Sequence variants of a minibinder against a helix-turn-helix transcriptional regulator

The target was a helix-turn-helix transcriptional regulator from Actinomycetota.

Target sequence: MMANRSRWEDIKSRRGEPSAATRAGIEQDLALGQLIHDLRVAAGLSQRELAERMGTTQSVISRLEEGGGVRNRIDTLARVATALGRHLVLSFPAEMPDHLEDAVRVA

Starting binder sequence: SPGVEVYEKDGFLNLMFNPRVGDFALDLTWAGRRIRVELKDGALSIRPLNPRPFTKFLIFRLA

Modelled complex:
């Protein structure tokens, strides 16, 4: 009776370690969020002011800067870039550059 | 033309996104490789079309 319940608790305790691919995706989202934050602050804008330029809410900006699913929101990221007076660009270098400016490596 | 511009500059192949970019699928050739780039519902996917492994770096820039 009670022994089968203990076995289920042992199985449940093994969950929670993300794969290497999952960790990389989380790190890329966090790095993109940090880039958005740094560029917004450098532009002298509050999250509310950036949201107003985009026609959205401050909470959307806050979630993006915290790394919430940024790579799955490319349309939103393009709008953020425009609101910061920039363009979103995906680049394929032939060789890894020595320095990345206003950029996040994703592979 | 969708909401993306493709160009080469300074040894990079670049895709510049319009803020109103919609769904697209492009087959591109770069550095001896064929690459499919697809945007669907805001999510970007990039995959090799050659048998060679995809070993080049990918960079998002706010330029």
């Amino acid at each position: 009776m009670m022994a089968n319940r203990s076995r289920w608790e042992d199985i449940k305790s093994r969950r929670g370690e993300p794969s290497a691919a999952t960790r990389a995706g989380i790190e890329q989202d966090l790095a993109l969020g940090q880039l958005i934050h740094d560029l917004r602050v450098a532009a002298g804008l509050s999250q509310r002011e950036l949201a107003e330029r985009m026609g959205t809410t401050q909470s959307v900006i806050s979630r993006l800067e915290e790394g919430g699913g940024v790579r799955n929101r490319i349309d939103t990221l393009a709008r953020v870039a425009t609101a910061l007076g920039r363009h979103l660009v995906l680049s394929f270098p032939a060789e890894m550059p020595d320095h990345l400016e206003d950029a996040v490596r994703v592979a | 033309s969708p909401g993306v511009e493709v160009y080469e500059k300074d040894g990079f192949l670049n895709l510049m996104f319009n803020p109103r970019v919609g769904d697209f699928a492009l087959d591109l050739t770069w550095a001896g490789r064929r690459i499919r780039v697809e945007l669907k519902d805001g999510a970007l996917s990039i995959r090799p079309l050659n048998p060679r492994p995809f070993t080049k770096f990918l960079i998002f820039r706010l330029a």

All structures here were predicted by computer, and every outcome was calculated from the modelled interface rather than measured.

1. F54V left predicted binding unchanged from the starting design. The phenylalanine, in a binder loop, had rested against target F92, whereas the shorter valine made no consistent contact with the target. Several other binder side chains also surrounded that target ring, which may have made this one dispensable. The starting design remained the current lead.

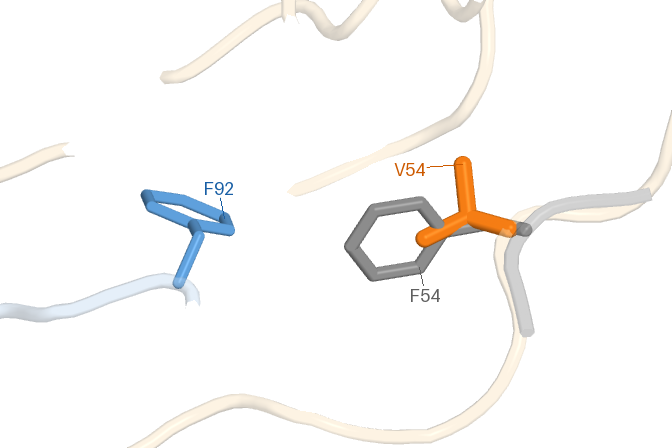
Binder F54V beside target F92, with the old side chain in gray, the new one in orange and target residues in blue. Each close-up shows one of several predicted models, with close polar atoms joined by dashes; the description keeps to bonds found in a majority of the models.

2. Y7F/L39S ranked about level with the current lead and was not kept. In binder strand 1, position 7 lost a glancing contact with target V89, and in strand 4, serine only grazed target I74 where leucine had sat against it. Binder F24 now reached that isoleucine, and new hydrogen bonds formed to target N72 and R73, possibly compensating.

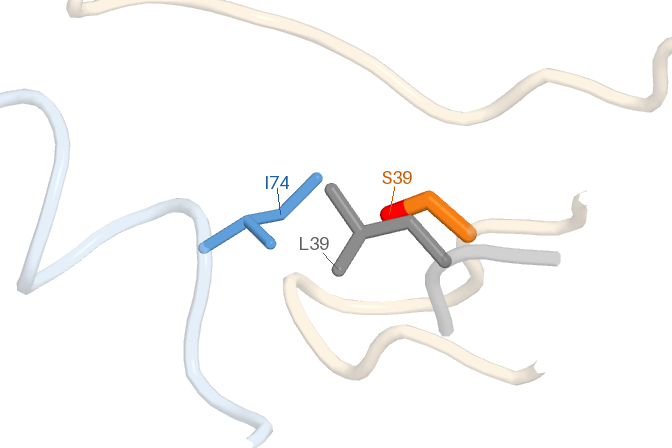
Binder L39S next to target I74.

3. N14R/M16R sharply reduced predicted binding and was discarded. Both positions lay in binder strand 2, which paired with the target strand running from R86 to P93. The arginines retained the old partners, target V89 and S91 for position 14 and target H87 and V89 for position 16. These contacts did not explain the penalty, and this variant alone could not assign it to either replacement.

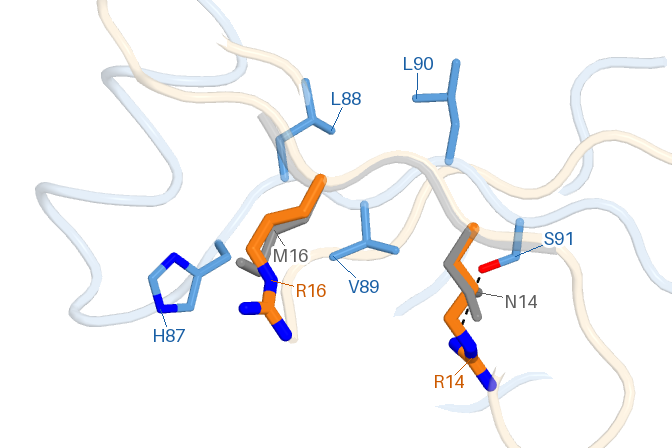
Binder N14R/M16R along target residues H87 to S91.

4. N14R alone also ranked far worse, so it sufficed for a large penalty. Like asparagine, arginine touched target V89 and hydrogen-bonded to target S91. Elsewhere, binder R61 lost its side-chain contact with target V89, and binder G42 its backbone bond to target R73. A long, charged side chain may have unsettled its neighbors, though the contacts did not establish a cause.

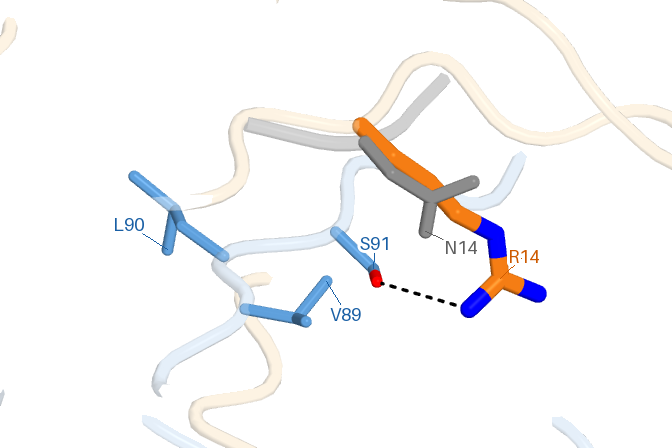
Binder N14R with target V89, L90 and S91.

5. N18L/F60W was neither favored nor disfavored by the calculation and was not retained. Binder loop position 18 only brushed target A78 with either side chain. In strand 6, tryptophan preserved the hydrophobic contacts with target L32, I74, L88 and L90, lost the one with target V106, and added a hydrogen bond to target Q28. The larger ring appeared to fit, but brought no net benefit in this pairing.

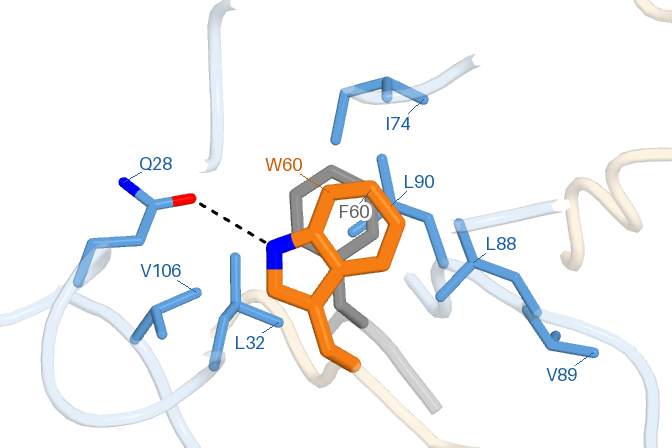
Binder F60W among target Q28, L32, I74, L88, L90 and V106.

6. With M16E, predicted binding stayed about the same, and the current lead stood. Glutamate lay against target H87 and V89 as methionine had, and also hydrogen-bonded to the histidine. Its methylene groups presumably replaced enough of the methionine surface for this strand 2 position to accept a charge.

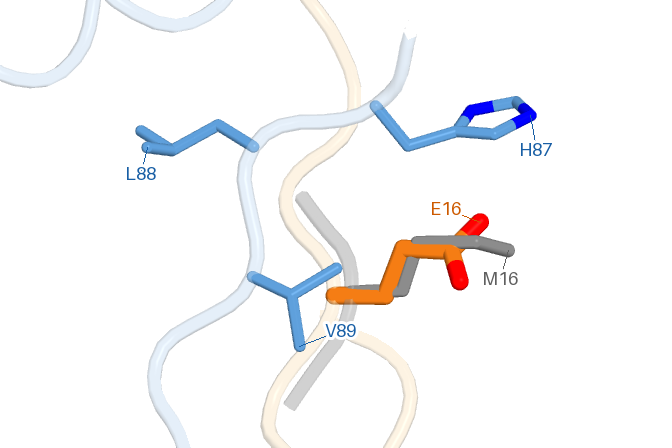
Binder M16E opposite target H87, L88 and V89.

7. L62I made no appreciable difference to the ranking and was set aside. Near the end of binder strand 6, isoleucine maintained the contacts with target L39 and A81 and the backbone hydrogen bonds to target R86 and D102. It added side-chain contacts with target L35 and R86, but the two isomers seemed to do much the same job.

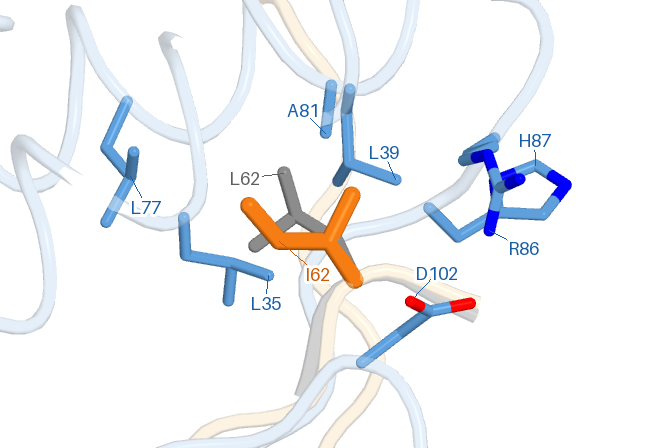
Binder L62I with target L35, L39, A81, R86 and D102.

8. F17L improved predicted binding and became the current lead. In binder strand 2, phenylalanine had touched target I74, L88 and L90. Leucine kept the side-chain contact with target L90 and the backbone bond to target L88. Meanwhile, binder L44 settled against target I74 and L90, and binder F57 reached target A94. The gain may therefore have come from repacking around this hydrophobic patch, since position 17 itself contacted less of it.

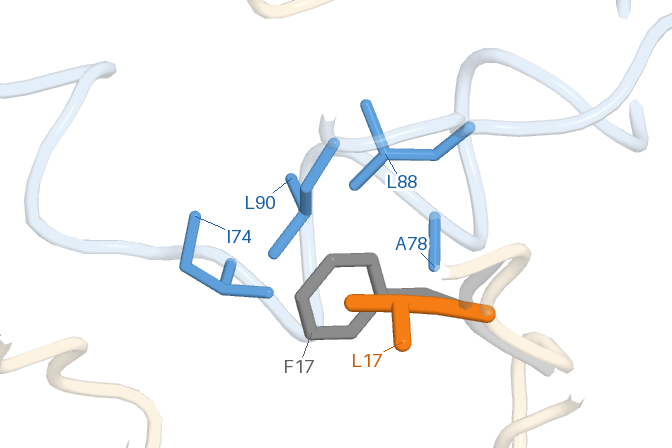
Binder F17L near target I74, A78, L88 and L90.

9. P19L/L58Y, built on the F17L design, ranked worse and was dropped. At binder loop position 19, leucine still met target R79 but lost target T82. In strand 6, tyrosine added side-chain contacts with target L90 and A107 while losing the backbone hydrogen bond to the latter. Either a looser loop or disturbed strand pairing could have been responsible.

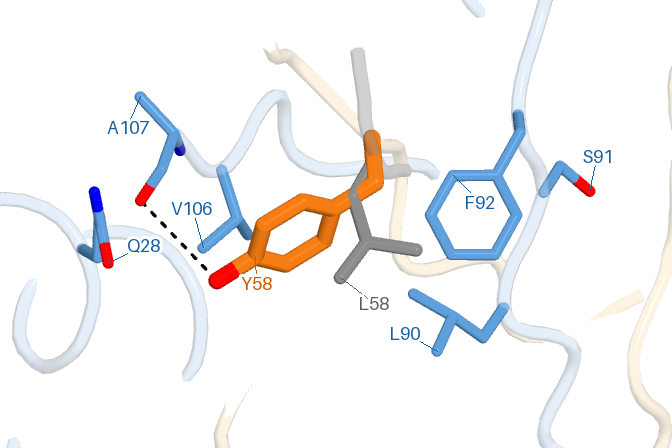
Binder L58Y with target L90, F92, V106 and A107.

10. The calculation disfavored L13T, leaving the F17L design as the current lead. This strand 2 residue still formed its backbone hydrogen bond with target F92, but its side chain no longer lay against that residue. Threonine, being shorter and more polar than leucine, was probably a poorer partner for the aromatic ring.

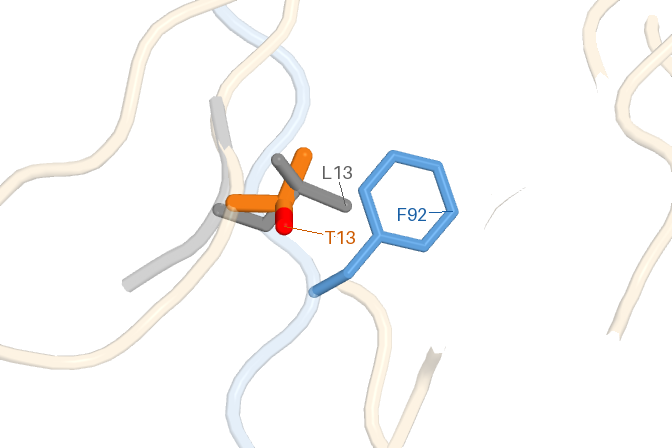
Binder L13T beside target F92.

11. L58Y/I59V reduced predicted binding and was not carried forward. In binder strand 6, Y58 again lacked the backbone bond to target A107. Valine at 59 retained target L100 but exchanged side-chain contacts with target P93, M96 and P97 for target S91, V104 and R105. Both variants containing L58Y had now ranked worse, which cast suspicion on the tyrosine, although it was never tested alone.

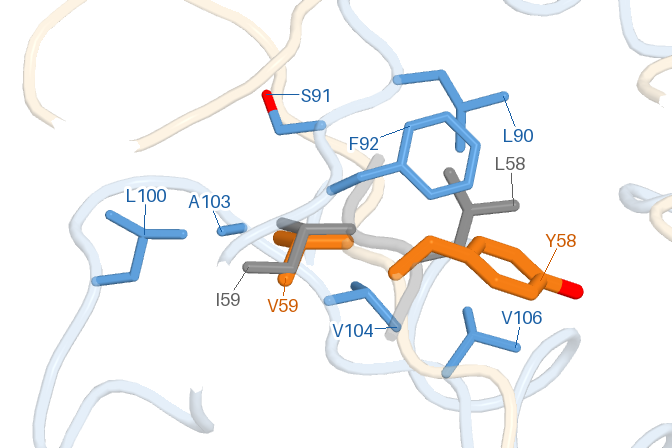
Binder L58Y/I59V among target L90, S91, F92, L100, V104 and V106.

12. F12L/L13F ranked below the current lead and was rejected. In binder strand 2, F12 had spanned target P93 and P97, whereas leucine reached only the first. Phenylalanine at 13 preserved the backbone bond and side-chain contact with target F92. Aromatic rings often sit well against proline, so losing the ring at 12 was a plausible cost, but extra bulk at 13 could also have contributed.

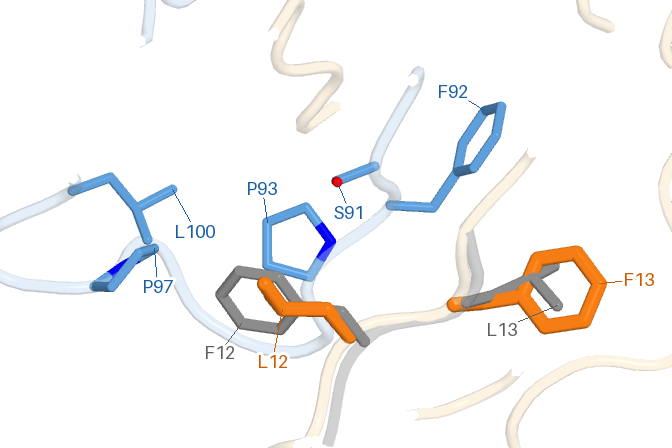
Binder F12L/L13F near target F92, P93, P97 and L100.

13. N18S/L62P greatly improved predicted binding and joined F17L in the current lead. Binder position 18 still only skimmed target A78. Proline at 62 touched target R86, giving up leucine's contacts with target L39 and A81 and its backbone bonds to target R86 and D102.

The larger change was that binder strand 6 slid along the target by two residues. Binder F60 took over the former site of L62, against target L35, I36, L39 and A81. Binder L58 moved into the old site of F60, and binder F57 into that of I59. Such a shift keeps a strand's alternating side chains facing the same way while giving them new partners. Proline has no backbone NH to donate, so it may have discouraged the old pairing, although neither replacement was tested alone.

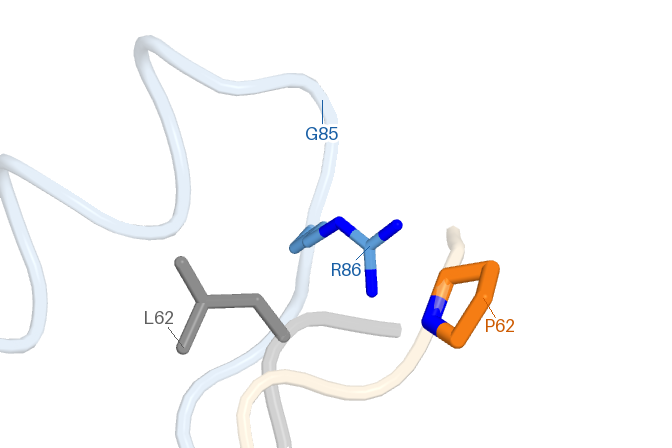
Binder L62P beside target G85 and R86, with the old binder superimposed on the new pose.

14. L17W/P19W left predicted binding essentially unchanged from the new current lead and was not adopted. Binder W17 reached target I74 and L90 in addition to L88. Binder W19 only grazed target T82, where proline had nestled against target A78, R79 and T82. A gain and a loss may have cancelled, and the result argued against a simple rule that position 17 had to be small.

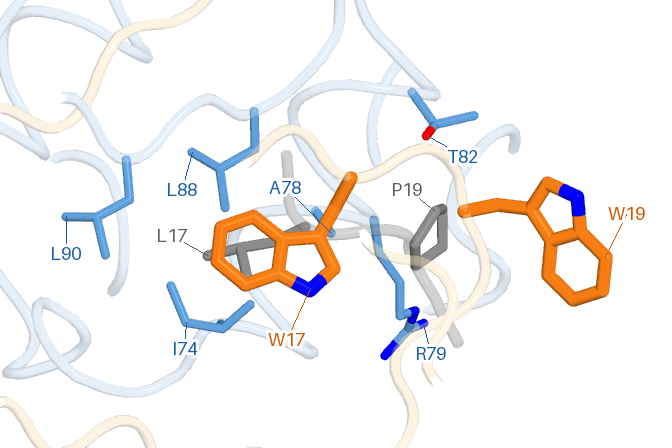
Binder L17W/P19W with target I74, A78, R79, T82, L88 and L90.

15. R33L ranked about the same, so arginine stayed. In binder strand 4, it had hydrogen-bonded to the backbone of target A94, while leucine made only marginal contact with target F92. Binder W30 also lost its hydrogen bond to target F92 and gained contact with target P93. Those polar links apparently contributed little on balance.

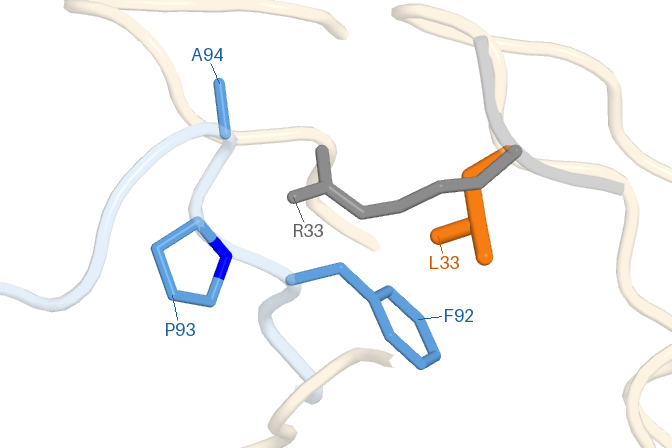
Binder R33L near target F92, P93 and A94.

16. K56S was neutral in the calculation and was not kept. In the loop before binder strand 6, serine maintained the contact with target F92 and the backbone bond to target V106, losing only the side-chain contact with that valine. The length and charge of lysine thus seemed unnecessary here.

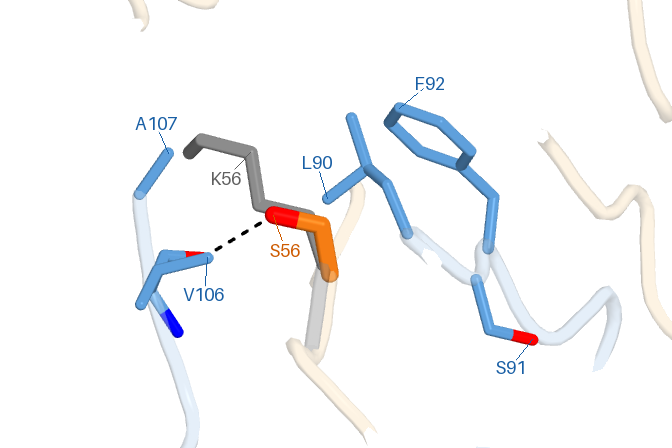
Binder K56S with target F92, V106 and A107.

17. K56S/P62V was strongly disfavored, and the current lead was retained. Binder V62 returned to the site once held by L62, touching target L39 and A81 and restoring the backbone bonds to target R86 and D102. Binder S56 lost its bond to target V106 and merely brushed target A107. Because K56S alone had been neutral, the penalty pointed to P62V, probably through a return of strand 6 to its earlier register. Position 62 gained contacts while the design as a whole ranked far worse.

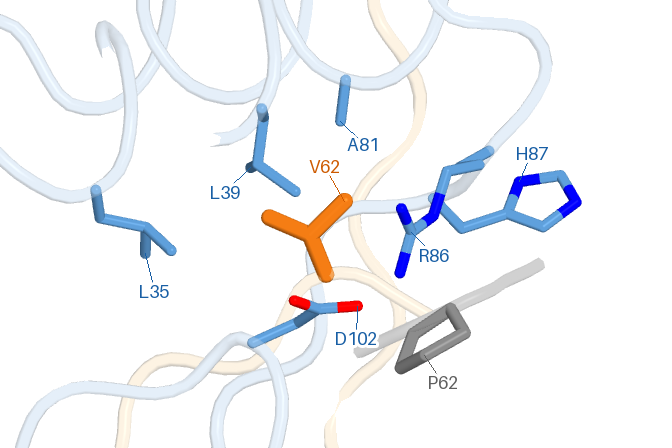
Binder P62V among target L39, A81, R86 and D102, with the old binder superimposed on the new pose.

18. T55L/A63N did not appreciably alter predicted binding and was left out. At binder loop position 55, leucine kept target M96 and traded target R105 for P93. At the binder's C terminus, asparagine still engaged target G85 and H87 and added a hydrogen bond to the histidine. Such a bond at a chain end probably competed with water, which would limit its value.

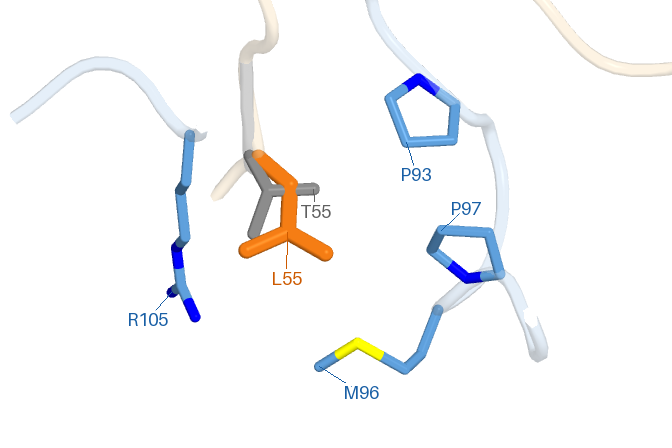
Binder T55L near target P93, M96, P97 and R105.

The best design overall was variant 13, which carried F17L/N18S/L62P. It ranked far better than the starting design, and its interface was predicted with confidence.

Final binder sequence: SPGVEVYEKDGFLNLMLSPRVGDFALDLTWAGRRIRVELKDGALSIRPLNPRPFTKFLIFRPA

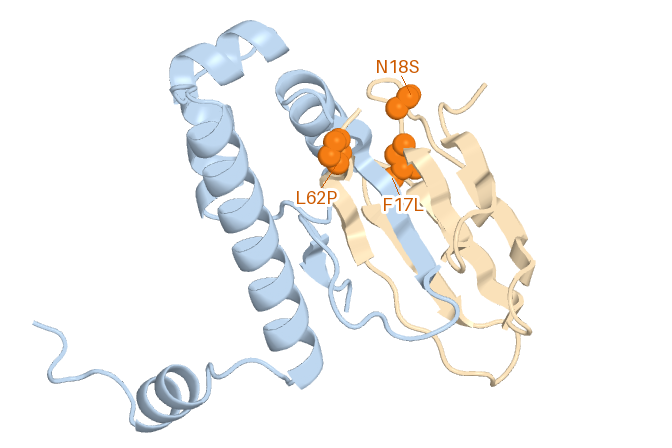
The whole final complex, with the target in pale blue, the binder in pale orange and the side chains of F17L/N18S/L62P as orange spheres.

Against this target, the predictions favored backbone pairing through binder strands 2 and 6, supported by hydrophobic side chains. In strand 2, the preferred design placed aromatic F12 against target P93 and P97, leucines at 13 and 15 against target F92, and a compact, neutral N14 beside target S91. Leucine ranked better than phenylalanine at 17. In strand 6, the favored register put binder F57 against target P93, M96 and L100, binder L58 against target L32, L88 and L90, and binder F60 against target L35, I36, L39 and A81. Proline at 62 appeared to maintain that arrangement despite touching little itself.

The calculation tolerated the single replacements M16E, R33L, F54V and K56S, and variants that added side-chain hydrogen bonds at binder positions 16, 60 or 63 ranked no better. It argued against arginine at 14, threonine at 13 and exchanging P62 for valine, which apparently let the old register return. With less certainty, because they appeared only in combinations, it also argued against tyrosine at 58 and swapping the side chains at 12 and 13.